The target is an AraC/XylS-type helix-turn-helix protein from Pseudoalteromonas, possibly just one domain of it.

Target sequence: MLSLFKGVDSAAVLFIAKVDKVLNCLYSDASLSVSQLAKKVALSERQLHRKLTSVAAVTPNEYIRQYRLFQSLPMLRQGSSISQVSHEVGFNSPAYFSACFKKQFSMTPKQYVQSTSDTEG

Its binding site is largely helical, joining an N-terminal stretch, a central helix and the C-terminal region. The binder is a 72-residue miniprotein that presents two helices to this surface.

Starting binder: MIKKELVEIMEELMSLIWKITKLIVKIVEESSSGGSPSTKRLKSKLAKIWSKLRSAMKELMKVLKELEKEKQ

A model of the two together, with the target as the first chain:
Amino acid sequence: MLSLFKGVDSAAVLFIAKVDKVLNCLYSDASLSVSQLAKKVALSERQLHRKLTSVAAVTPNEYIRQYRLFQSLPMLRQGSSISQVSHEVGFNSPAYFSACFKKQFSMTPKQYVQSTSDTEG
Amino acid sequence: MIKKELVEIMEELMSLIWKITKLIVKIVEESSSGGSPSTKRLKSKLAKIWSKLRSAMKELMKVLKELEKEKQ
Repeated sequence: MLSLFKGVDSAAVLFIAKVDKVLNCLYSDASLSVSQLAKKVALSERQLHRKLTSVAAVTPNEYIRQYRLFQSLPMLRQGSSISQVSHEVGFNSPAYFSACFKKQFSMTPKQYVQSTSDTEG
Repeated sequence: MIKKELVEIMEELMSLIWKITKLIVKIVEESSSGGSPSTKRLKSKLAKIWSKLRSAMKELMKVLKELEKEKQ
């Protein structure tokens, strides 16, 4: 009786794994659309939306944004500028990148980089 | 300070999740006809691990939000 796992079965995991594989190749392309993602995983946009909402509680656009934000973390830690990182992970605007980053990580990209420099000589 | 360390842990956890994701997809793609019984067991075990890591990520995000509320 494992009701906690009722919403995440083997098929759901395989679906997300396919989505993540596609995003690994395409996340940096700012023109990536929900239509293109759906096509790559052999679903309609409606099916993609329903499955992502069911498994991950986010829309396809939100899932893409979250994926890009996680990709940005090592780039920021390596010292690339916020503007450069935002474009490299597929955002059209550094301002929008920073707002989404704060929403996801409860700090701005600038705060994330500055906290790293606390021990810097 | 603590919030930054939590985000760094989340980065590492996400990296592990992505590695398992790649392995699951690789197994599926190499098993064009559905695979052998041992391949199916491997996929099932990896799916369980993947699900547990995703749950851990959700808990870390809750802790991060709790720390944000305490500062306010």

Every structure and every effect on binding described here is computed, not measured. Each round makes substitutions in the parent, the best binder so far, and is compared with it.

Do p.Ile24Arg and p.Arg54Ile make this binder stickier to the target? No, it is predicted to be far less sticky, with no reliable bound structure. In the parent, Ile24 on the first helix rests against the target's Leu14 and Ala17. Arg54 on the second forms a salt bridge with the target's Asp20 and a hydrogen bond to its Tyr63. The pair puts charge on a nonpolar patch and removes it from a polar one, and either mismatch could be responsible.

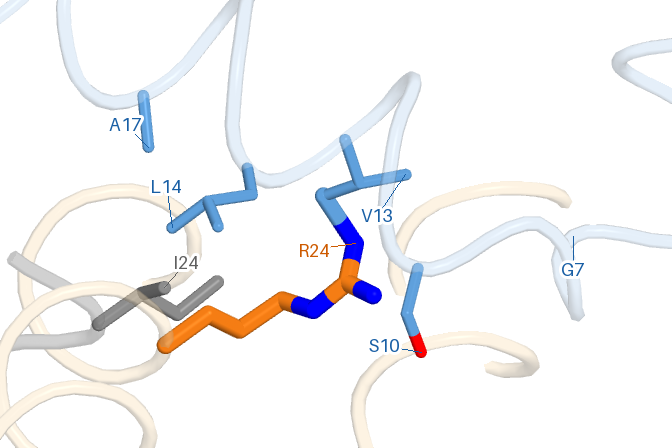
p.Ile24Arg near the target's Val13, Leu14 and Ala17, with the old side chain gray, the new one orange and target residues blue. Each close-up shows one of several predicted models, with close polar atoms joined by dashes; the text counts only contacts that most of the models share.

Are p.Glu11Lys and p.Leu64Phe likely to make the binder stickier? No, likely far less sticky, and its placement becomes uncertain. The parent's Glu11, on the first helix, lies against the target's Leu73 and Pro74 and pairs with its Arg77, which a lysine would probably repel. Leu64, on the second helix, meets the target's Phe105 and Ser106, where a ring may fit poorly.

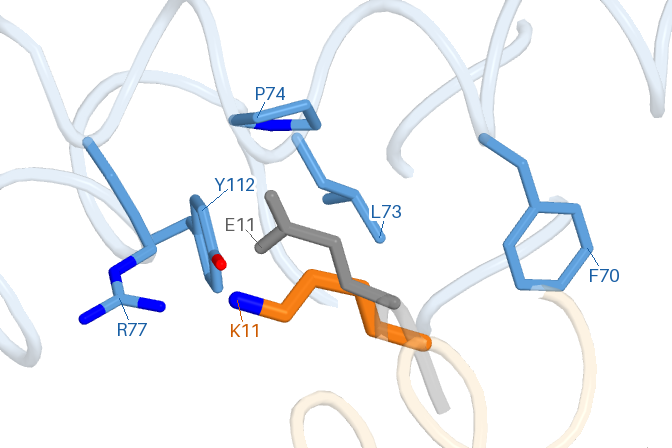
p.Glu11Lys beside the target's Leu73, Pro74 and Arg77.

Do p.Lys22Gln and p.Arg54Glu bring about stronger binding than the parent's? No, predicted binding weakens. Binder position 22 only grazes the target with either side chain. Glu54 loses arginine's bonds to the target's Asp20 and Tyr63, plausibly because one acid repels another. The binder's Trp18 also shifts from the target's Tyr67 and Phe70 toward Asp20.

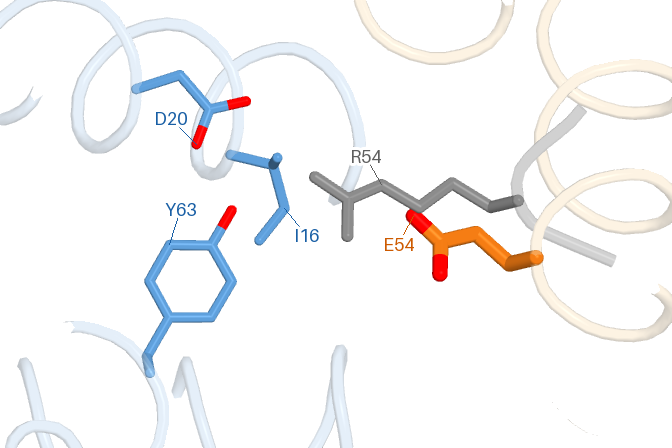
p.Arg54Glu with the target's Ile16, Asp20 and Tyr63.

Do p.Met1Ser and p.Glu8Arg make this binder stickier? Yes, it is predicted to be stickier, and both substitutions carry forward. Neither residue at the binder's tip holds a steady contact. On the first helix, Glu8 lies against the target's Tyr112, and Arg8 keeps that contact while also leaning on the target's Arg77. Flat guanidinium groups can stack despite their like charges, which may help here, though neither substitution is tested alone.

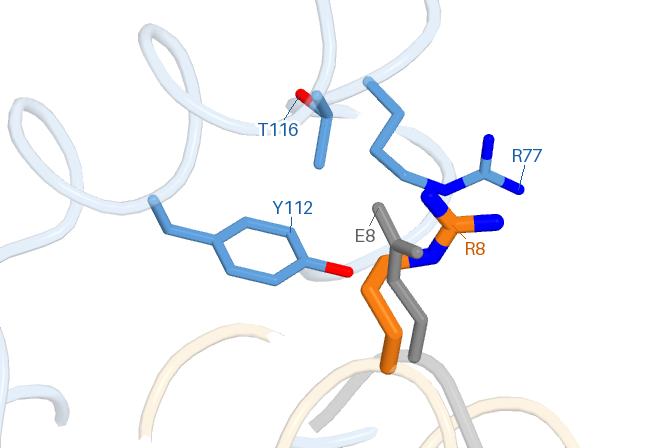
p.Glu8Arg near the target's Arg77, Tyr112 and Thr116.

Are p.Lys4Tyr and p.Lys43Val likely to make the binder stickier? Yes, likely stickier, and this variant becomes the parent. Near the start of the first helix, Lys4 only brushes the target's Met107, Gln111 and Ser115. Tyr4 settles against the target's Tyr112, Ser115, Thr116 and Thr119 and hydrogen-bonds to Thr116. A ring bearing a hydroxyl suits such a partly polar surface. It is the likelier contributor, since binder position 43 makes no lasting contact before or after.

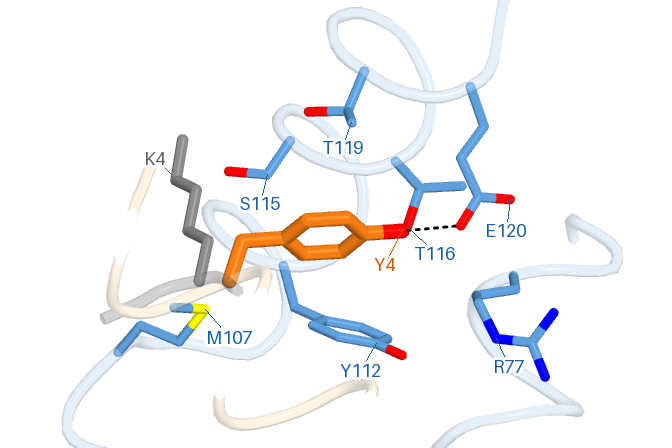
p.Lys4Tyr among the target's Tyr112, Ser115, Thr116 and Thr119.

Do p.Glu11Leu and p.Arg54Thr bring about stronger binding? No, predicted binding weakens greatly, and the binder sits differently. Leu11 finds nonpolar company in the target's Leu73, Phe105, Met107 and Tyr112, but gives up glutamate's salt bridge to Arg77 and hydrogen bond to Tyr112. The binder's Arg54 only skims the target's Tyr63 in this parent, and Thr54 makes no steady contact. The lost glutamate bonds therefore look like the larger cost.

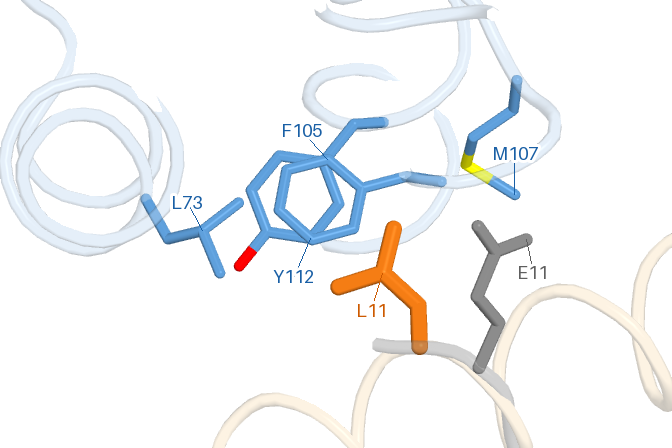
p.Glu11Leu with the target's Leu73, Phe105, Met107 and Tyr112, the old binder laid onto the new pose.

Do p.Ala47Ser and p.Ser51Leu make this binder stickier? No, it is predicted to be about equally sticky, so the parent stays. On the second helix, Ser47 keeps alanine's contact with the target's Val13 and adds its Asp9. Binder position 51 trades a glancing touch on Val13 for one on Asp9. This edge of the interface seems tolerant.

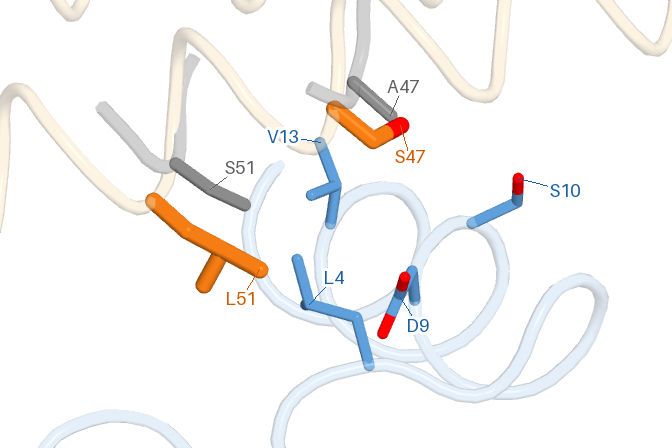
p.Ala47Ser and p.Ser51Leu near the target's Asp9, Ser10 and Val13.

Are p.Ala47Thr and p.Trp50Tyr likely to make the binder stickier? No, stickiness is likely unchanged, and the pair is not kept. Thr47 stays on the target's Val13 and adds a hydrogen bond to its Ser10. One helical turn away, the binder's Trp50 covers the target's Val13 and Ile16, while the smaller Tyr50 reaches only Val13. Gain and loss may cancel, or both may matter little.

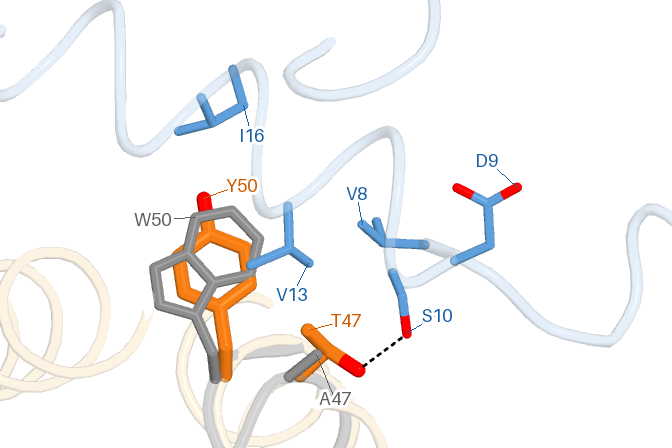
p.Trp50Tyr and p.Ala47Thr near the target's Ser10, Val13 and Ile16.

Do p.Glu11Leu and p.Met14Phe bring about stronger binding? No, predicted binding weakens sharply, and no dependable complex emerges. The parent's Met14, on the first helix, lies against the target's Phe70, so phenylalanine preserves the nonpolar character but adds rigid bulk. Leu11 again cannot make glutamate's bonds to the target's Arg77 and Tyr112, and its presence in another poor variant makes it the main suspect.

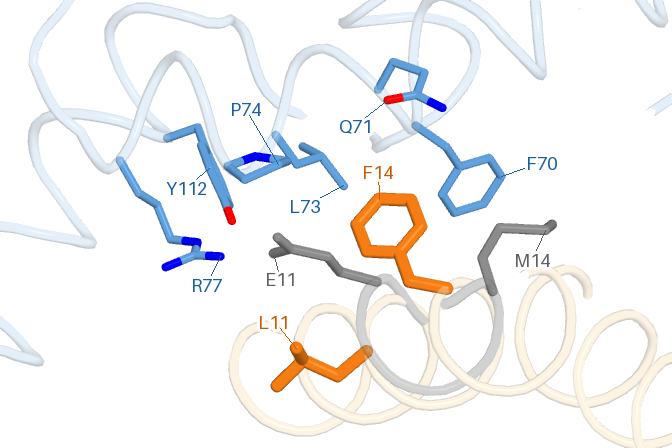
p.Glu11Leu and p.Met14Phe near the target's Phe70, Arg77 and Tyr112, the variant laid onto the parent's pose.

Do p.Val43Phe and p.Glu68Ala make this binder stickier? No, it is predicted to be much less sticky, without a trustworthy position on the target. Late in the second helix, the parent's Glu68 touches and hydrogen-bonds to the target's Ser106, a bond alanine's side chain cannot make. The binder's Val43 has no steady contact to lose, although a ring there might crowd its surroundings. The two effects cannot be separated.

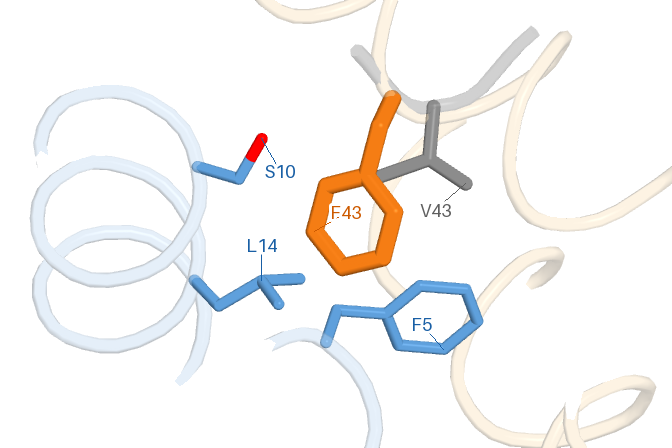
p.Val43Phe near the target's Phe5, Ser10 and Leu14, the variant laid onto the parent's pose.

Are p.Glu11Phe and p.Leu64Phe likely to make the binder stickier? No, likely far less sticky, and the binding mode is unresolved. Phe11 offers the target's Arg77 no countercharge, while Phe64 enlarges a side chain already resting on the target's Phe105 and Ser106. Losing the binder's Glu11 could explain this, so the effect of Phe64 itself remains unknown.

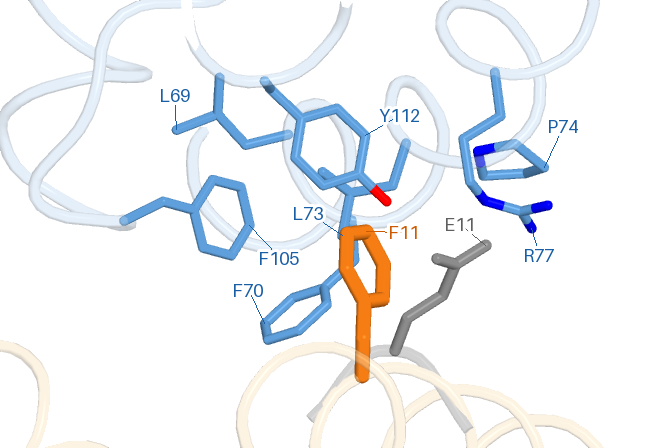
p.Glu11Phe among the target's Leu73, Arg77, Phe105 and Tyr112, the variant laid onto the parent's pose.

Do p.Tyr4Asn and p.Trp18Ile bring about stronger binding? No, predicted binding weakens. Asn4 retains only the target's Ser115 from tyrosine's broad footprint. Midway along the first helix, Trp18 spans the target's Tyr67, Phe70 and Gln71, whereas Ile18 makes no lasting contact. The salt bridge from the binder's Glu29 to the target's Lys21 also disappears. Both replacements seem too small to cover what the rings cover.

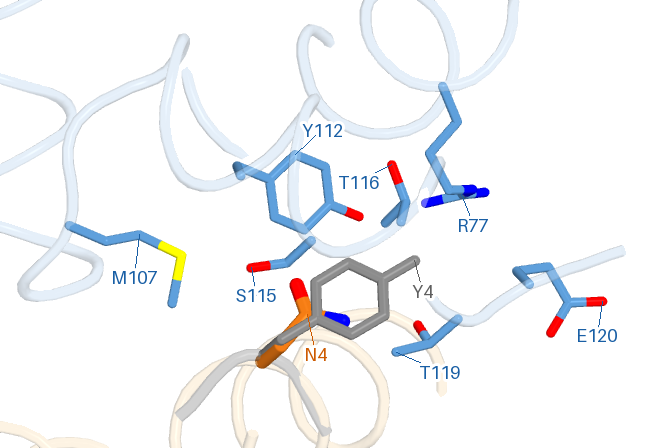
p.Tyr4Asn with the target's Tyr112, Ser115, Thr116 and Thr119.

Do p.Ser44Ala and p.Lys65Ile make this binder stickier? No, it is predicted to be far less sticky, with no convincing bound arrangement. On the second helix, the parent's Ser44 scarcely reaches the target's Ser10, while Lys65 hydrogen-bonds to the backbone of the target's Lys103. Isoleucine's side chain cannot donate that bond, which may matter, but these modest contacts do not fully explain so large a loss.

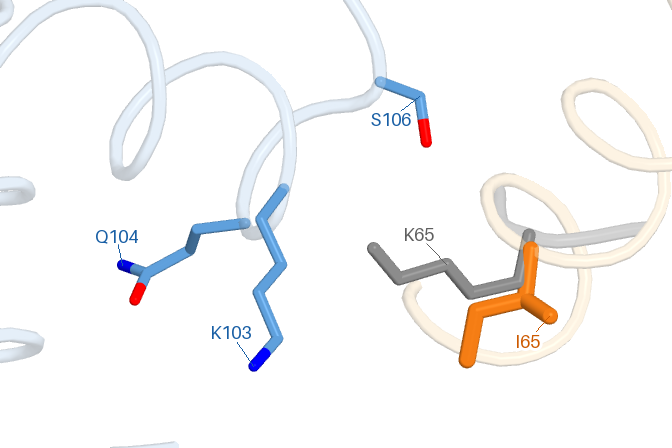
p.Lys65Ile beside the target's Lys103, Gln104 and Ser106.

Are p.Lys3Met and p.Trp50Tyr likely to make the binder stickier? Yes, likely stickier, and both enter the parent. At the start of the first helix, Met3 lies against the target's Ser106, replacing lysine's hydrogen bond to that residue's backbone. Tyr50 again keeps the target's Val13 and lets go of Ile16, and the binder's Ile24 regains contact with the target's Ala17. Tyr50 brings no gain when paired with Thr47, which hints at Met3 as the contributor, but the contacts give no clear reason.

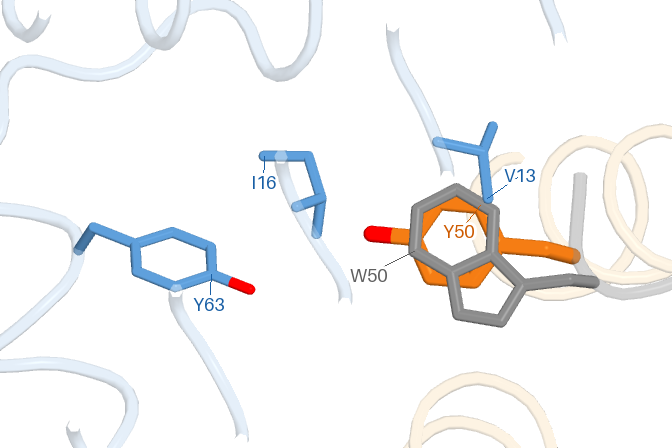
p.Trp50Tyr with the target's Val13, Ile16 and Tyr63.

Do p.Met14Phe and p.Val25Leu bring about stronger binding? No, predicted binding roughly matches that of the parent, which is retained. Leu25, on the first helix, meets the target's Ala17 and Lys21 just as valine does. Phe14 extends methionine's contact with the target's Phe70 to Tyr67 and Gln71, but the binder's Trp18 leaves those same residues for Asp20 and Lys21. One ring apparently takes the other's place, with no net benefit.

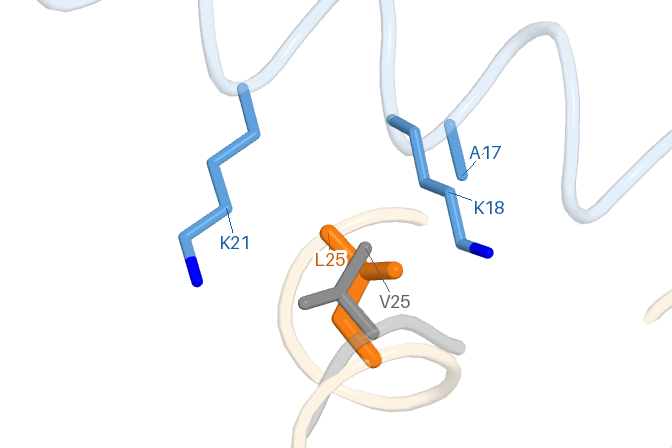
p.Val25Leu near the target's Ala17, Lys18 and Lys21.

Do p.Trp18Gln and p.Lys69Arg make this binder stickier? No, it is predicted to be less sticky. Binder position 69 has no steady contact with either side chain. Gln18 only brushes the target's Tyr67 and Gln71 and misses Phe70, and the binder's Thr21 loses its hydrogen bond to the target's Asp20. As with isoleucine, the result suggests that this patch prefers tryptophan's broad face.

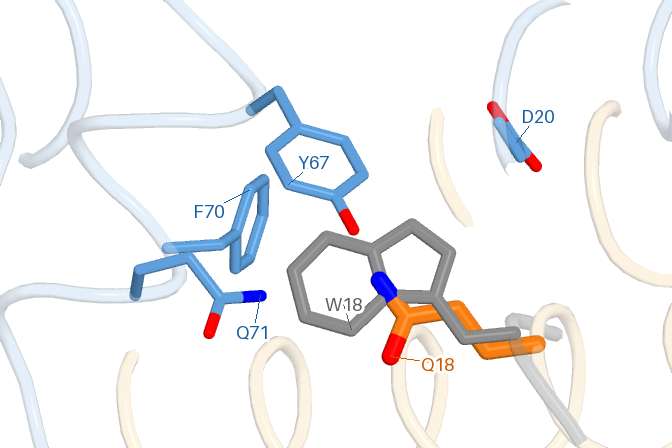
p.Trp18Gln with the target's Asp20, Tyr67, Phe70 and Gln71.

Are p.Met14Phe and p.Thr21Leu likely to make the binder stickier? No, likely far less sticky. On the first helix, Leu21 keeps threonine's contacts with the target's Ala17 and Asp20 and adds Ile16, but cannot hydrogen-bond to Asp20. Phe14 lies on the target's Tyr67 and Phe70, and the binder's Trp18 moves off Phe70 and Gln71. Since Phe14 is tolerated alongside Leu25, the likelier problem is a bulky nonpolar Leu21 against the target's acid.

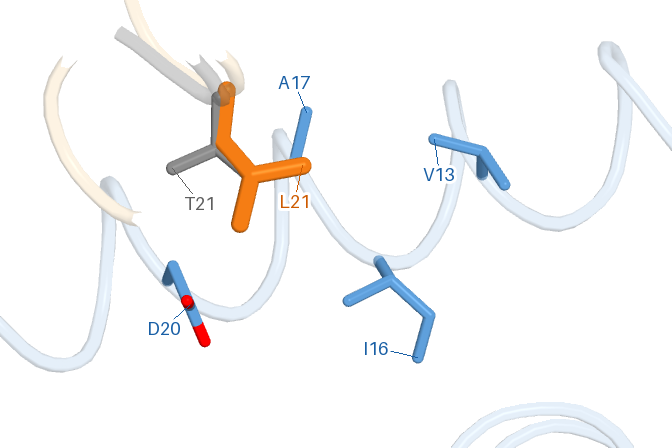
p.Thr21Leu beside the target's Ile16, Ala17 and Asp20.

The best design overall carries p.Met1Ser, p.Lys3Met, p.Lys4Tyr, p.Glu8Arg, p.Lys43Val and p.Trp50Tyr. It is predicted to bind far better than the starting binder, with a confidently modelled interface in which its Tyr4 and Arg8 also bond to the target's Glu120.

Final binder: SIMYELVRIMEELMSLIWKITKLIVKIVEESSSGGSPSTKRLVSKLAKIYSKLRSAMKELMKVLKELEKEKQ

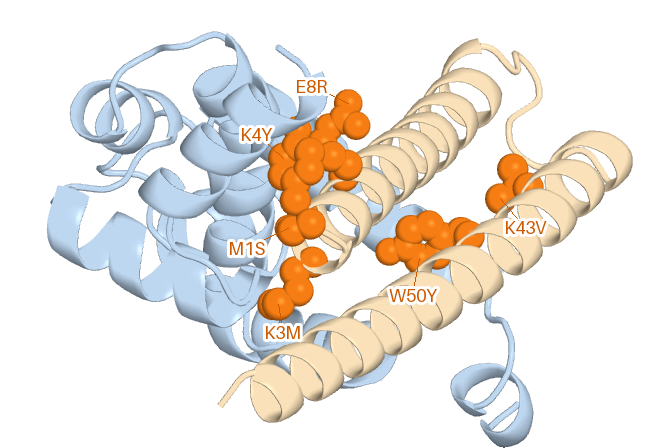
The whole final complex, with the target pale blue, the binder pale orange and side chains that differ from the start as orange spheres.

The predictions favor a nonpolar binder face held by well-placed polar groups. Its Val7, Met10, Met14, Met57, Met61 and Leu64 together cover the target's Phe70, Leu73 and Phe105, while its Ile24, Val25 and Val28 cover Leu14 and Ala17. Large aromatics are favored at binder position 4, against the target's C-terminal helix, and at position 18, against Tyr67, Phe70 and Gln71. Arginine appears to suit binder position 8, while positions 47, 50 and 51 tolerate some variation.

Among the binder's polar residues, the predictions most consistently favor Glu11, facing the target's Arg77 and Tyr112. They also support a small hydrogen-bonding residue at position 21 beside the target's Asp20 and, more tentatively, keeping the binder's Arg54, Lys65 and Glu68. Because substitutions come in pairs, each preference is an inference. The changes to avoid are shrinking the rings at binder positions 4 and 18, putting charge against the target's Leu14 and Ala17, and trading the polar bonds at binder positions 11 and 21 for nonpolar bulk.